Q: What is the starting design, and how does it sit?

A: It is a nanobody against a carboxypeptidase regulatory-like domain-containing protein from Dokdonia.

Target: MRILFAIVCCAFLMSCGSDDGGETVEPVVCPTVTLAGFEIRVVNATNGNPLSGVMITAREGNIFEEVLAEVAATPGTYQGVFEREGSYVLVVELDGFQTVVTDAITVGRLNDECETLDTQNLSFSLSEL

Starting nanobody: QVQLVESGGGLVQAGGSLRLSCAASGITLSTLPVGWYRQAPGKERELVAGIFLSFNDSYYADSVKGRFTISRDNAKNTVYLQMNSLKPEDTAVYYCAADRFRSGYEVYWGQGTQVTVSS

Modelled complex:
């Protein structure tokens, strides 16, 4: 709402009806947190237990490759590819287990004010060889 | 400057309960994996419980499952460990730790709180 009436009251401004508290529009504050493109859980398909020591490699064509880091606080979970959009194939490997190679998985950004990275939360069940 | 501070430890009879708190400053826990670890004298530090929002589940070591519950209060930037049905073998220094990625993988540790369970 425009407050044009403040001008009209200037002669006795002194008596314009209200403190003209202009609305303050707070800007959207975007978090500066760094987000992973992938957050991954790996379990043993037979017993559901988390699997530590899994090598998870994210590849985008021939131009990018990263091995994800295991999260110490939650064994069997892995994260990486921070703040990088792209289309990735994941290779999930552990000695004594069948290797999983995914189709391409897109990491994009959400349609929000901050264009937040759309972290891909995935679970893999690995079968023993 | 990141700081994690554990509290709520103490002496308790077997079968009793304690609630540990891990309050953070300089880092926001709601976006990070957080774990509770314990170390008894002469033993290696072991993970007893962990929480990572992405999976909506918590991790528990077999020795504490059904007795311990990890939770968090984002408004207080605090993670809790509720410990029920305590046993003498739960006696240890309890630490919280947060995993953080910035320009490398970092783990931030608290200084620990002693839990002593008497029979």
């Amino acid at each position: 709402m425009r407050i044009l009436f403040a001008i009209v009251c200037c002669a006795f401004l002194m008596s314009c009806g209200s403190d003209d508290g202009g609305e303050t529009v707070e800007p959207v504050v975007c978090p500066t947190v760094t987000l992973a493109g992938f957050e991954i859980r790996v379990v043993n398909a037979t017993n559901g237990n988390p699997l530590s020591g899994v090598m998870i490699t994210a590849r985008e064509g021939n131009i990018f490759e990263e091995v994800l880091a295991e999260v110490a606080a939650t064994p069997g979970t892995y994260q990486g590819v921070f703040e990088r959009e792209g289309s990735y194939v994941l290779v999930v490997e552990l000695d004594g287990f069948q290797t999983v190679v995914t189709d391409a998985i897109t990491v994009g950004r959400l349609n929000d004010e901050c264009e937040t990275l759309d972290t891909q939360n995935l679970s893999f069940s690995l079968s023993e060889l | 400057q990141v700081q994690l501070v554990e509290s709520g430890g103490g002496l308790v009879q077997a079968g009793g309960s304690l609630r540990l708190s891990c309050a953070a400053s300089g880092i926001t826990l709601s976006t990070l994996p957080v774990g509770w670890y314990r170390q008894a004298p002469g033993k290696e530090r072991e993970l007893v419980a962990g929480i990572f929002l992405s999976f909506n589940d918590s991790y528990y070591a077999d020795s504490v499952k059904g007795r311990f519950t990890i939770s968090r209060d984002n408004a207080k930037n605090t993670v809790y460990l509720q410990m029920n049905s305590l046993k003498p073998e739960d006696t240890a220094v309890y630490y919280c730790a947060a995993d953080r990625f910035r320009s490398g993988y970092e783990v931030y540790w608290g200084q620990g709180t002693q839990v002593t369970v008497s029979s």

Numbering is sequential along each chain. All structures and outcomes here are computed, with nothing measured in a lab. The binder's CDR2 lies across the target's Glu39–Arg41 strand and Thr77. Its Pro33, Tyr37, Leu47, Tyr59 and Asp99 meet the target's Val71–Pro75 loop, while its Phe101 rests against Gln79 and Phe82.

Q: In the first round, would one expect F55Y+F101L to bind less well than the start?

A: Yes, far weaker binding is predicted. The binder's Phe55 covered the target's Glu39, Ile40, Arg41 and Thr77, and the variant cannot be placed reliably. Either the added hydroxyl or the loss of ring 101 could be responsible.

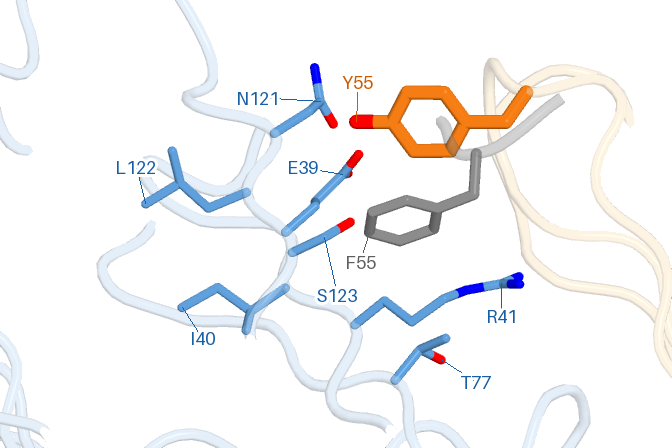
F55Y overlaid on the earlier pose near Glu39, Arg41 and Thr77, with the old side chain gray, the new one orange and target residues blue. Here and below, any dashes link polar atoms that lie close in one sampled model; the text goes by what most predictions agree on, which may be fewer bonds.

Q: Gain, loss or no change from S54K+Y105F?

A: A predicted loss. The binder's Ser54 hydrogen-bonded to the target's Glu39 and Asn121, and its Tyr105 grazed Glu70 and Ala72. Lysine could in principle pair with Glu39, but no dependable pose emerges, and neither edit can be singled out.

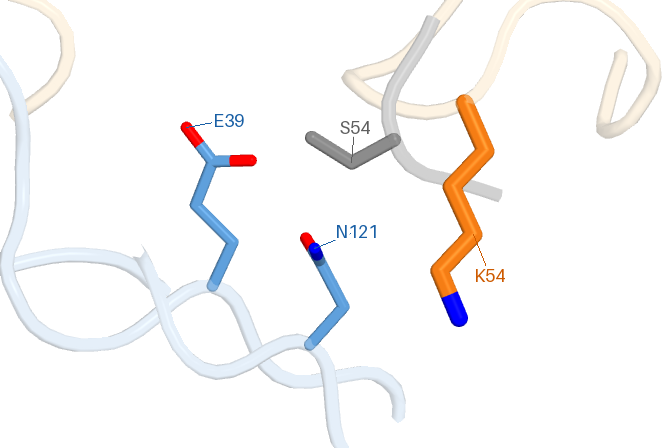
S54K overlaid on the earlier pose, beside the target's Glu39 and Asn121.

Q: Consider S54Q alone. Does it raise, lower or preserve binding?

A: It lowers predicted binding sharply. The binding mode becomes uncertain. In this setting, glutamine may be too long to reproduce serine's hydrogen bonds.

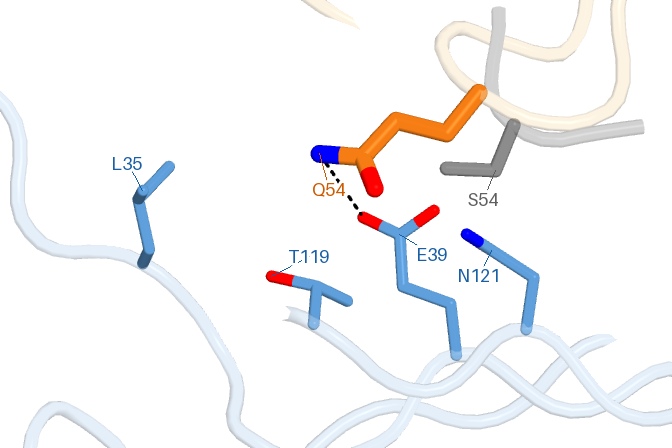
S54Q among the target's Leu35, Glu39, Thr119 and Asn121.

Q: How does F52Q rate for affinity: positive, negative or null?

A: Strongly positive, by prediction, and it becomes the running best. The binder's Phe52 lay against the target's Glu39, Val71, Thr74 and Thr77. Gln52 hydrogen-bonds to both threonines, suggesting that this largely polar patch prefers an amide to a ring. The binder's Tyr105 also settles against Ala69 and Phe82, though Asp99 loses its bond to the Ala72 backbone.

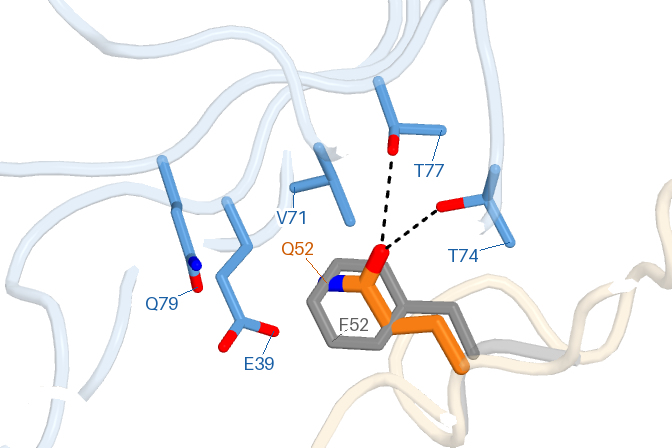
F52Q with the target's Glu39, Thr74 and Thr77.

Q: Does L53G+S54Q sacrifice binding strength?

A: No, predicted strength improves, and both edits are kept. The binder's Leu53 had no lasting contact, and Gly53 just brushes the target's Glu39. Gln54 bonds to Glu39 through backbone and to Thr119, replacing serine's bonds. The binder's Thr28 and Thr31 reach the target's Val33 and Leu35, while Gln52 gives up its threonine hydrogen bonds and Phe55 leaves Ile40. S54Q did badly alone, so flexible Gly53, the earlier Gln52, or both may make room for it.

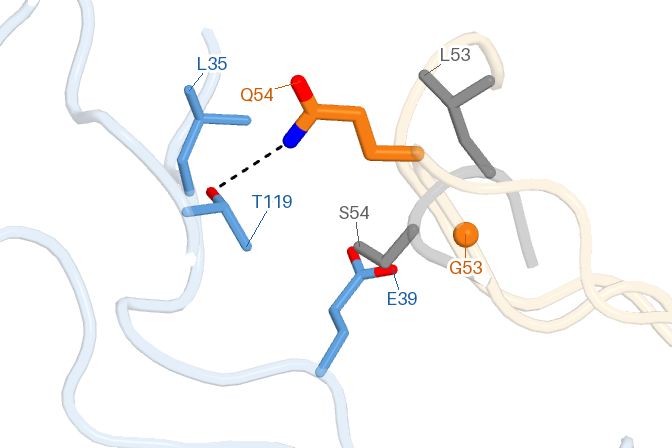
L53G+S54Q near the target's Leu35, Glu39 and Thr119, with the old binder overlaid on the new pose.

Q: What's the effect of F101I+R102F?

A: Positive, in the model, so this is the new running best. The binder's Phe101 had come to touch only the target's Phe82, whereas Ile101 meets Gln79 too. Arg102 had no regular partner, but Phe102 lies against Thr34 and Phe82. The binder's Asp99 and Tyr105 gain hydrogen bonds to the target's loop backbone, though Tyr105 leaves Phe82. Better nonpolar cover around Phe82 plausibly helps, with the credit undivided.

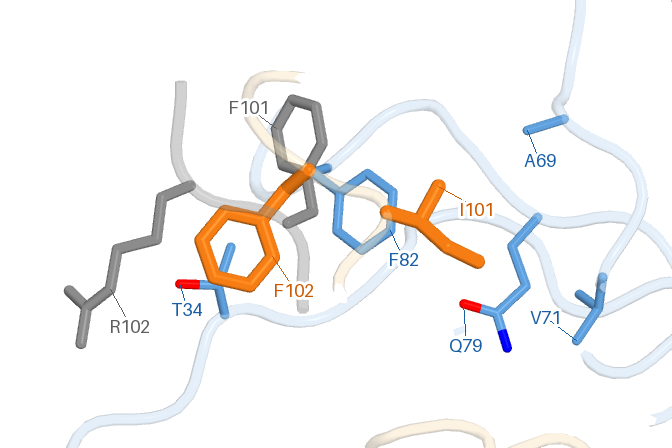
F101I+R102F by the target's Thr34, Gln79 and Phe82.

Q: Would one expect Y59I+Y105P to bind less well than the running best?

A: Yes, much weaker binding is expected, so it is dropped. The binder's Tyr59 rested on the target's Thr74, and Ile59 adds Arg41, Pro50 and Thr77. But Pro105 loses tyrosine's contact with Ala69 and its bond to the Ala72 backbone. Contacts shift elsewhere too, and the new ones apparently do not compensate.

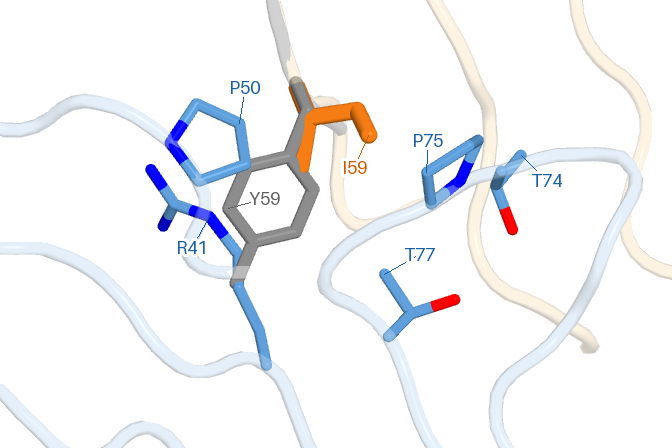
Y59I near the target's Arg41, Pro50, Thr74 and Thr77, with the old binder overlaid on the new pose.

Q: Is G50R a gain, a loss or no change?

A: A large predicted loss. The binder's Gly50 skims the target's Ala73 and Thr74, and with arginine no trustworthy pose is found. There is probably no room for a long, charged side chain.

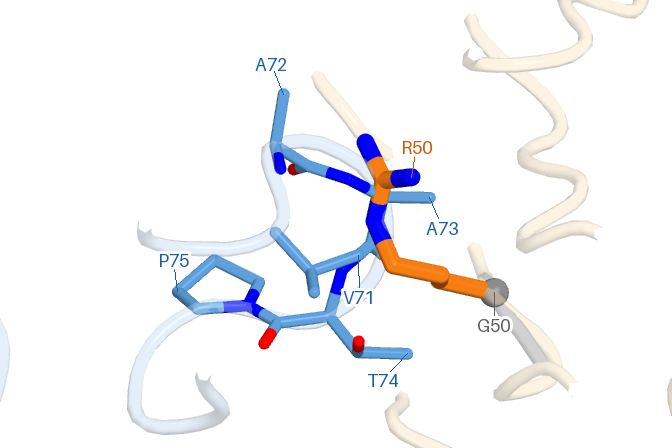
G50R overlaid on the earlier pose, against the target's Val71–Pro75 loop.

Q: Take G53K+F55Q. Does it raise, lower or preserve binding?

A: It lowers computed binding. The binder's Lys53 forms a salt bridge with the target's Glu39, which glycine only brushed, and Gln52 gains hydrogen bonds. However, Gln55 abandons the ring's contacts with Glu39, Thr119 and Asn121, and Gln54 loses both its bonds. Those losses seem to outweigh the charge pair.

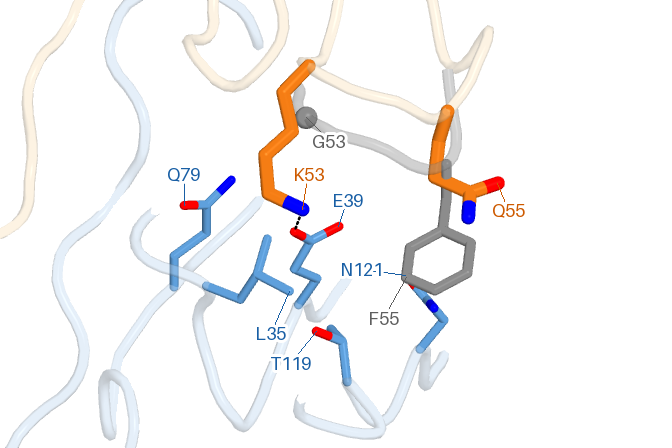
G53K+F55Q near the target's Glu39, Thr119 and Asn121.

Q: Is F55G+I101F positive, negative or null for affinity?

A: Strongly negative, the prediction says. The binder loses the Phe55 ring and regains a bulkier side chain where Ile101 met the target's Gln79 and Phe82. Its placement is too uncertain to show which matters more.

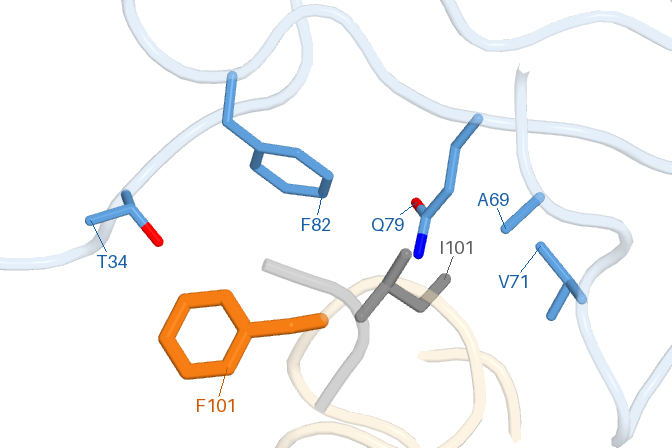
I101F beside the target's Gln79 and Phe82.

Q: Does Q52F+F102S give up binding strength?

A: Yes, a great deal in the model. In the running best, Gln52 bonds to the target's Ile40 backbone and, through backbone, to Gln79. Phe52 makes neither bond, merely resting against Glu39 and Thr77. The small Ser102 keeps the target's Phe82 but loses Thr34, and the binder's Thr31, Phe55 and Tyr105 each shed a contact. Both edits may contribute.

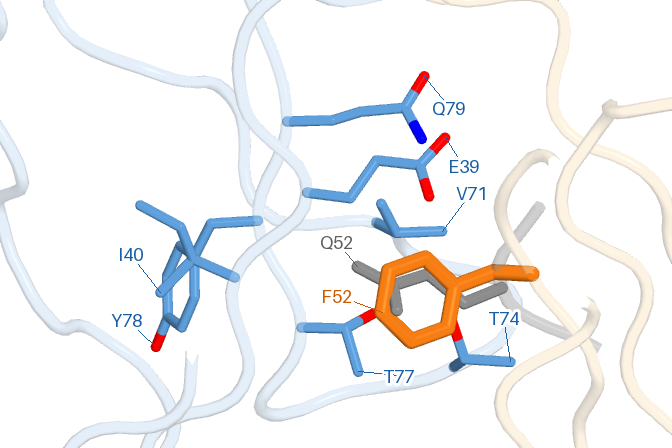
Q52F among the target's Glu39, Ile40, Thr77 and Gln79.

Q: What does S30T+Y105L do?

A: Negative, and heavily so by prediction. The binder's Ser30 only grazed the target's Val33, and Thr30 drifts clear. Leu105 keeps neither tyrosine's Ala69 contact nor its Ala72 backbone bond, and Asp99 loses its bond there too. Position 105 is the likelier cause, though it is not isolated.

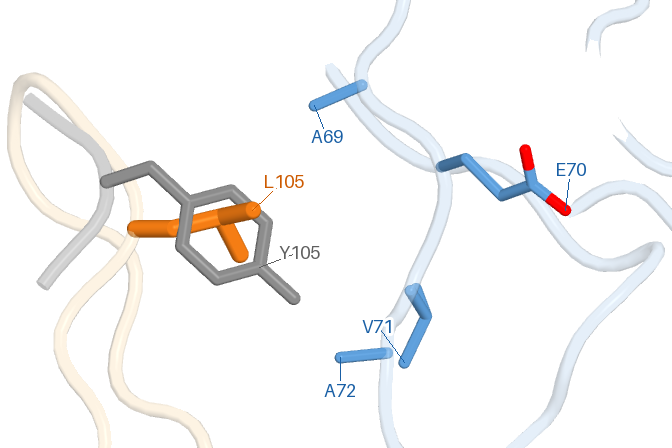
Y105L alongside the target's Ala69–Ala72.

Q: Should Q52F+F102R bind less well than the running best?

A: Yes, far weaker binding is anticipated. Restoring these starting residues removes the amide by the target's Ile40 and the ring against Thr34 and Phe82. No reliable pose remains, which fits the earlier gains without separating the two edits.

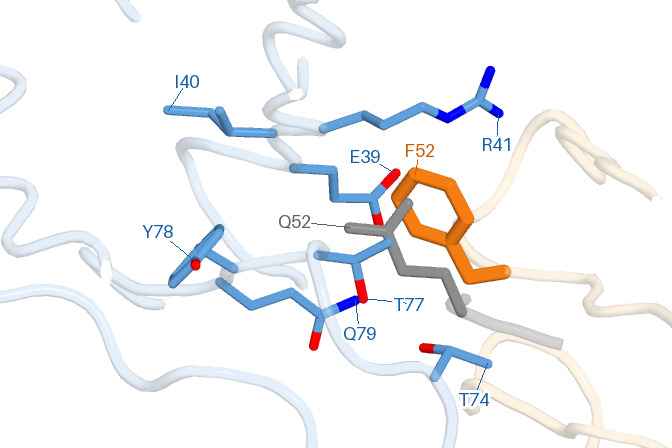
Q52F near the target's Ile40, Thr74, Thr77 and Gln79.

Q: Gain, loss or no change with D57G?

A: A modelled loss. The binder's Asp57 forms a salt bridge with the target's Arg41, and glycine offers nothing in its place. Gln54 picks up the target's Leu35 and Gln52 slips off Thr77, but the missing charge pair is the simplest explanation.

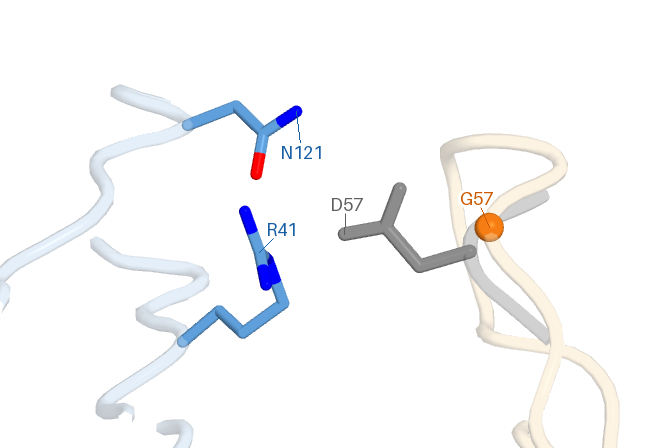
D57G with the target's Arg41 and Asn121.

Q: Does D57S+F102Y raise, lower or preserve binding?

A: It lowers predicted binding greatly, and the pose is unresolved. The binder's Ser57 lacks the charge to pair with the target's Arg41, and Tyr102 adds a hydroxyl to the ring that met Thr34 and Phe82. The drop exceeds that of D57G, but either edit could account for the difference.

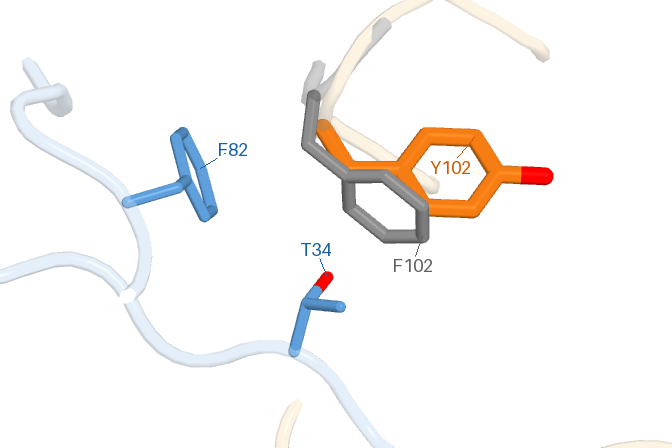
F102Y beside the target's Thr34 and Phe82.

Q: How would you rate Y59L for affinity?

A: Strongly negative in the prediction. The binder's Tyr59 lay against the target's Thr74, and the leucine variant has no settled placement. Together with the Ile59 variant, this suggests that a flat ring suits the spot better than a branched chain, though one contact hardly explains so large a drop.

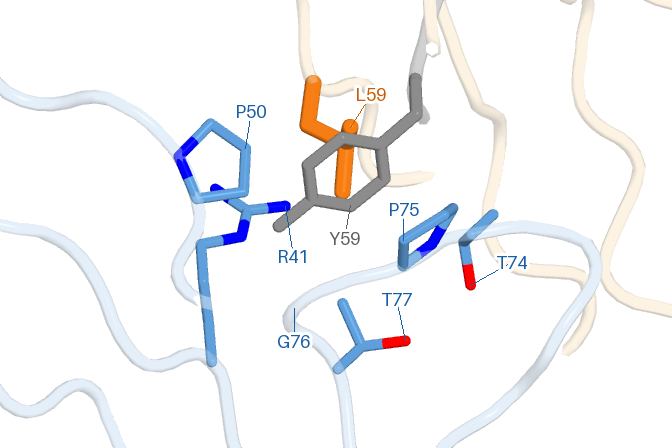
Y59L near the target's Thr74, Pro75 and Thr77.

Q: Does G35Y cost binding strength?

A: Yes, a large cost is predicted. The binder's Gly35 sits just within reach of the target's Ala73, and the variant cannot be positioned with confidence. Tyrosine probably crowds the space this loop occupies.

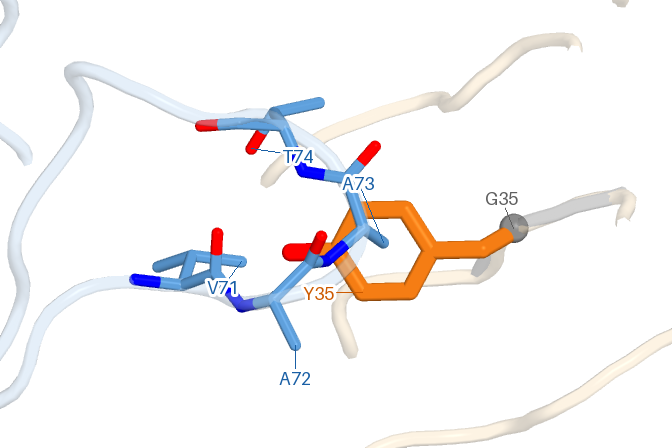
G35Y overlaid on the earlier pose, by the target's Val71–Thr74.

Q: Which design is best overall?

A: The one from round six, carrying F52Q+L53G+S54Q+F101I+R102F. It is predicted to bind far better than the start, with a confidently modelled interface.

Final nanobody: QVQLVESGGGLVQAGGSLRLSCAASGITLSTLPVGWYRQAPGKERELVAGIQGQFNDSYYADSVKGRFTISRDNAKNTVYLQMNSLKPEDTAVYYCAADRIFSGYEVYWGQGTQVTVSS

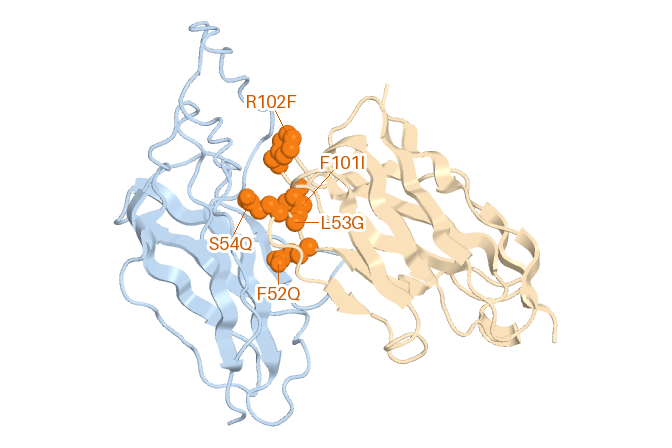
The final complex, with the target pale blue, the binder pale orange and side chains that differ from the start as orange spheres.

Q: What does this target want from a binder?

A: In CDR2, the predictions favor polar partners for the target's strands: glutamine at binder position 52, the clearest single gain, and aspartate at 57 opposite Arg41. They favor glutamine at 54 when accompanied by Gly53 and Gln52, and retaining the rings of Phe55 and Tyr59.

In CDR3, they favor nonpolar Ile101 and Phe102 together around the target's Phe82, with Asp99 and Tyr105 bonding to the backbone of its Ala72 loop. The support for positions 55, 101, 102 and 105 comes only from paired edits.

They disfavor bulk at the binder's Gly35 and Gly50, where that loop passes close, as well as removing the charge at 57 or trading established contacts for new ones, even a salt bridge.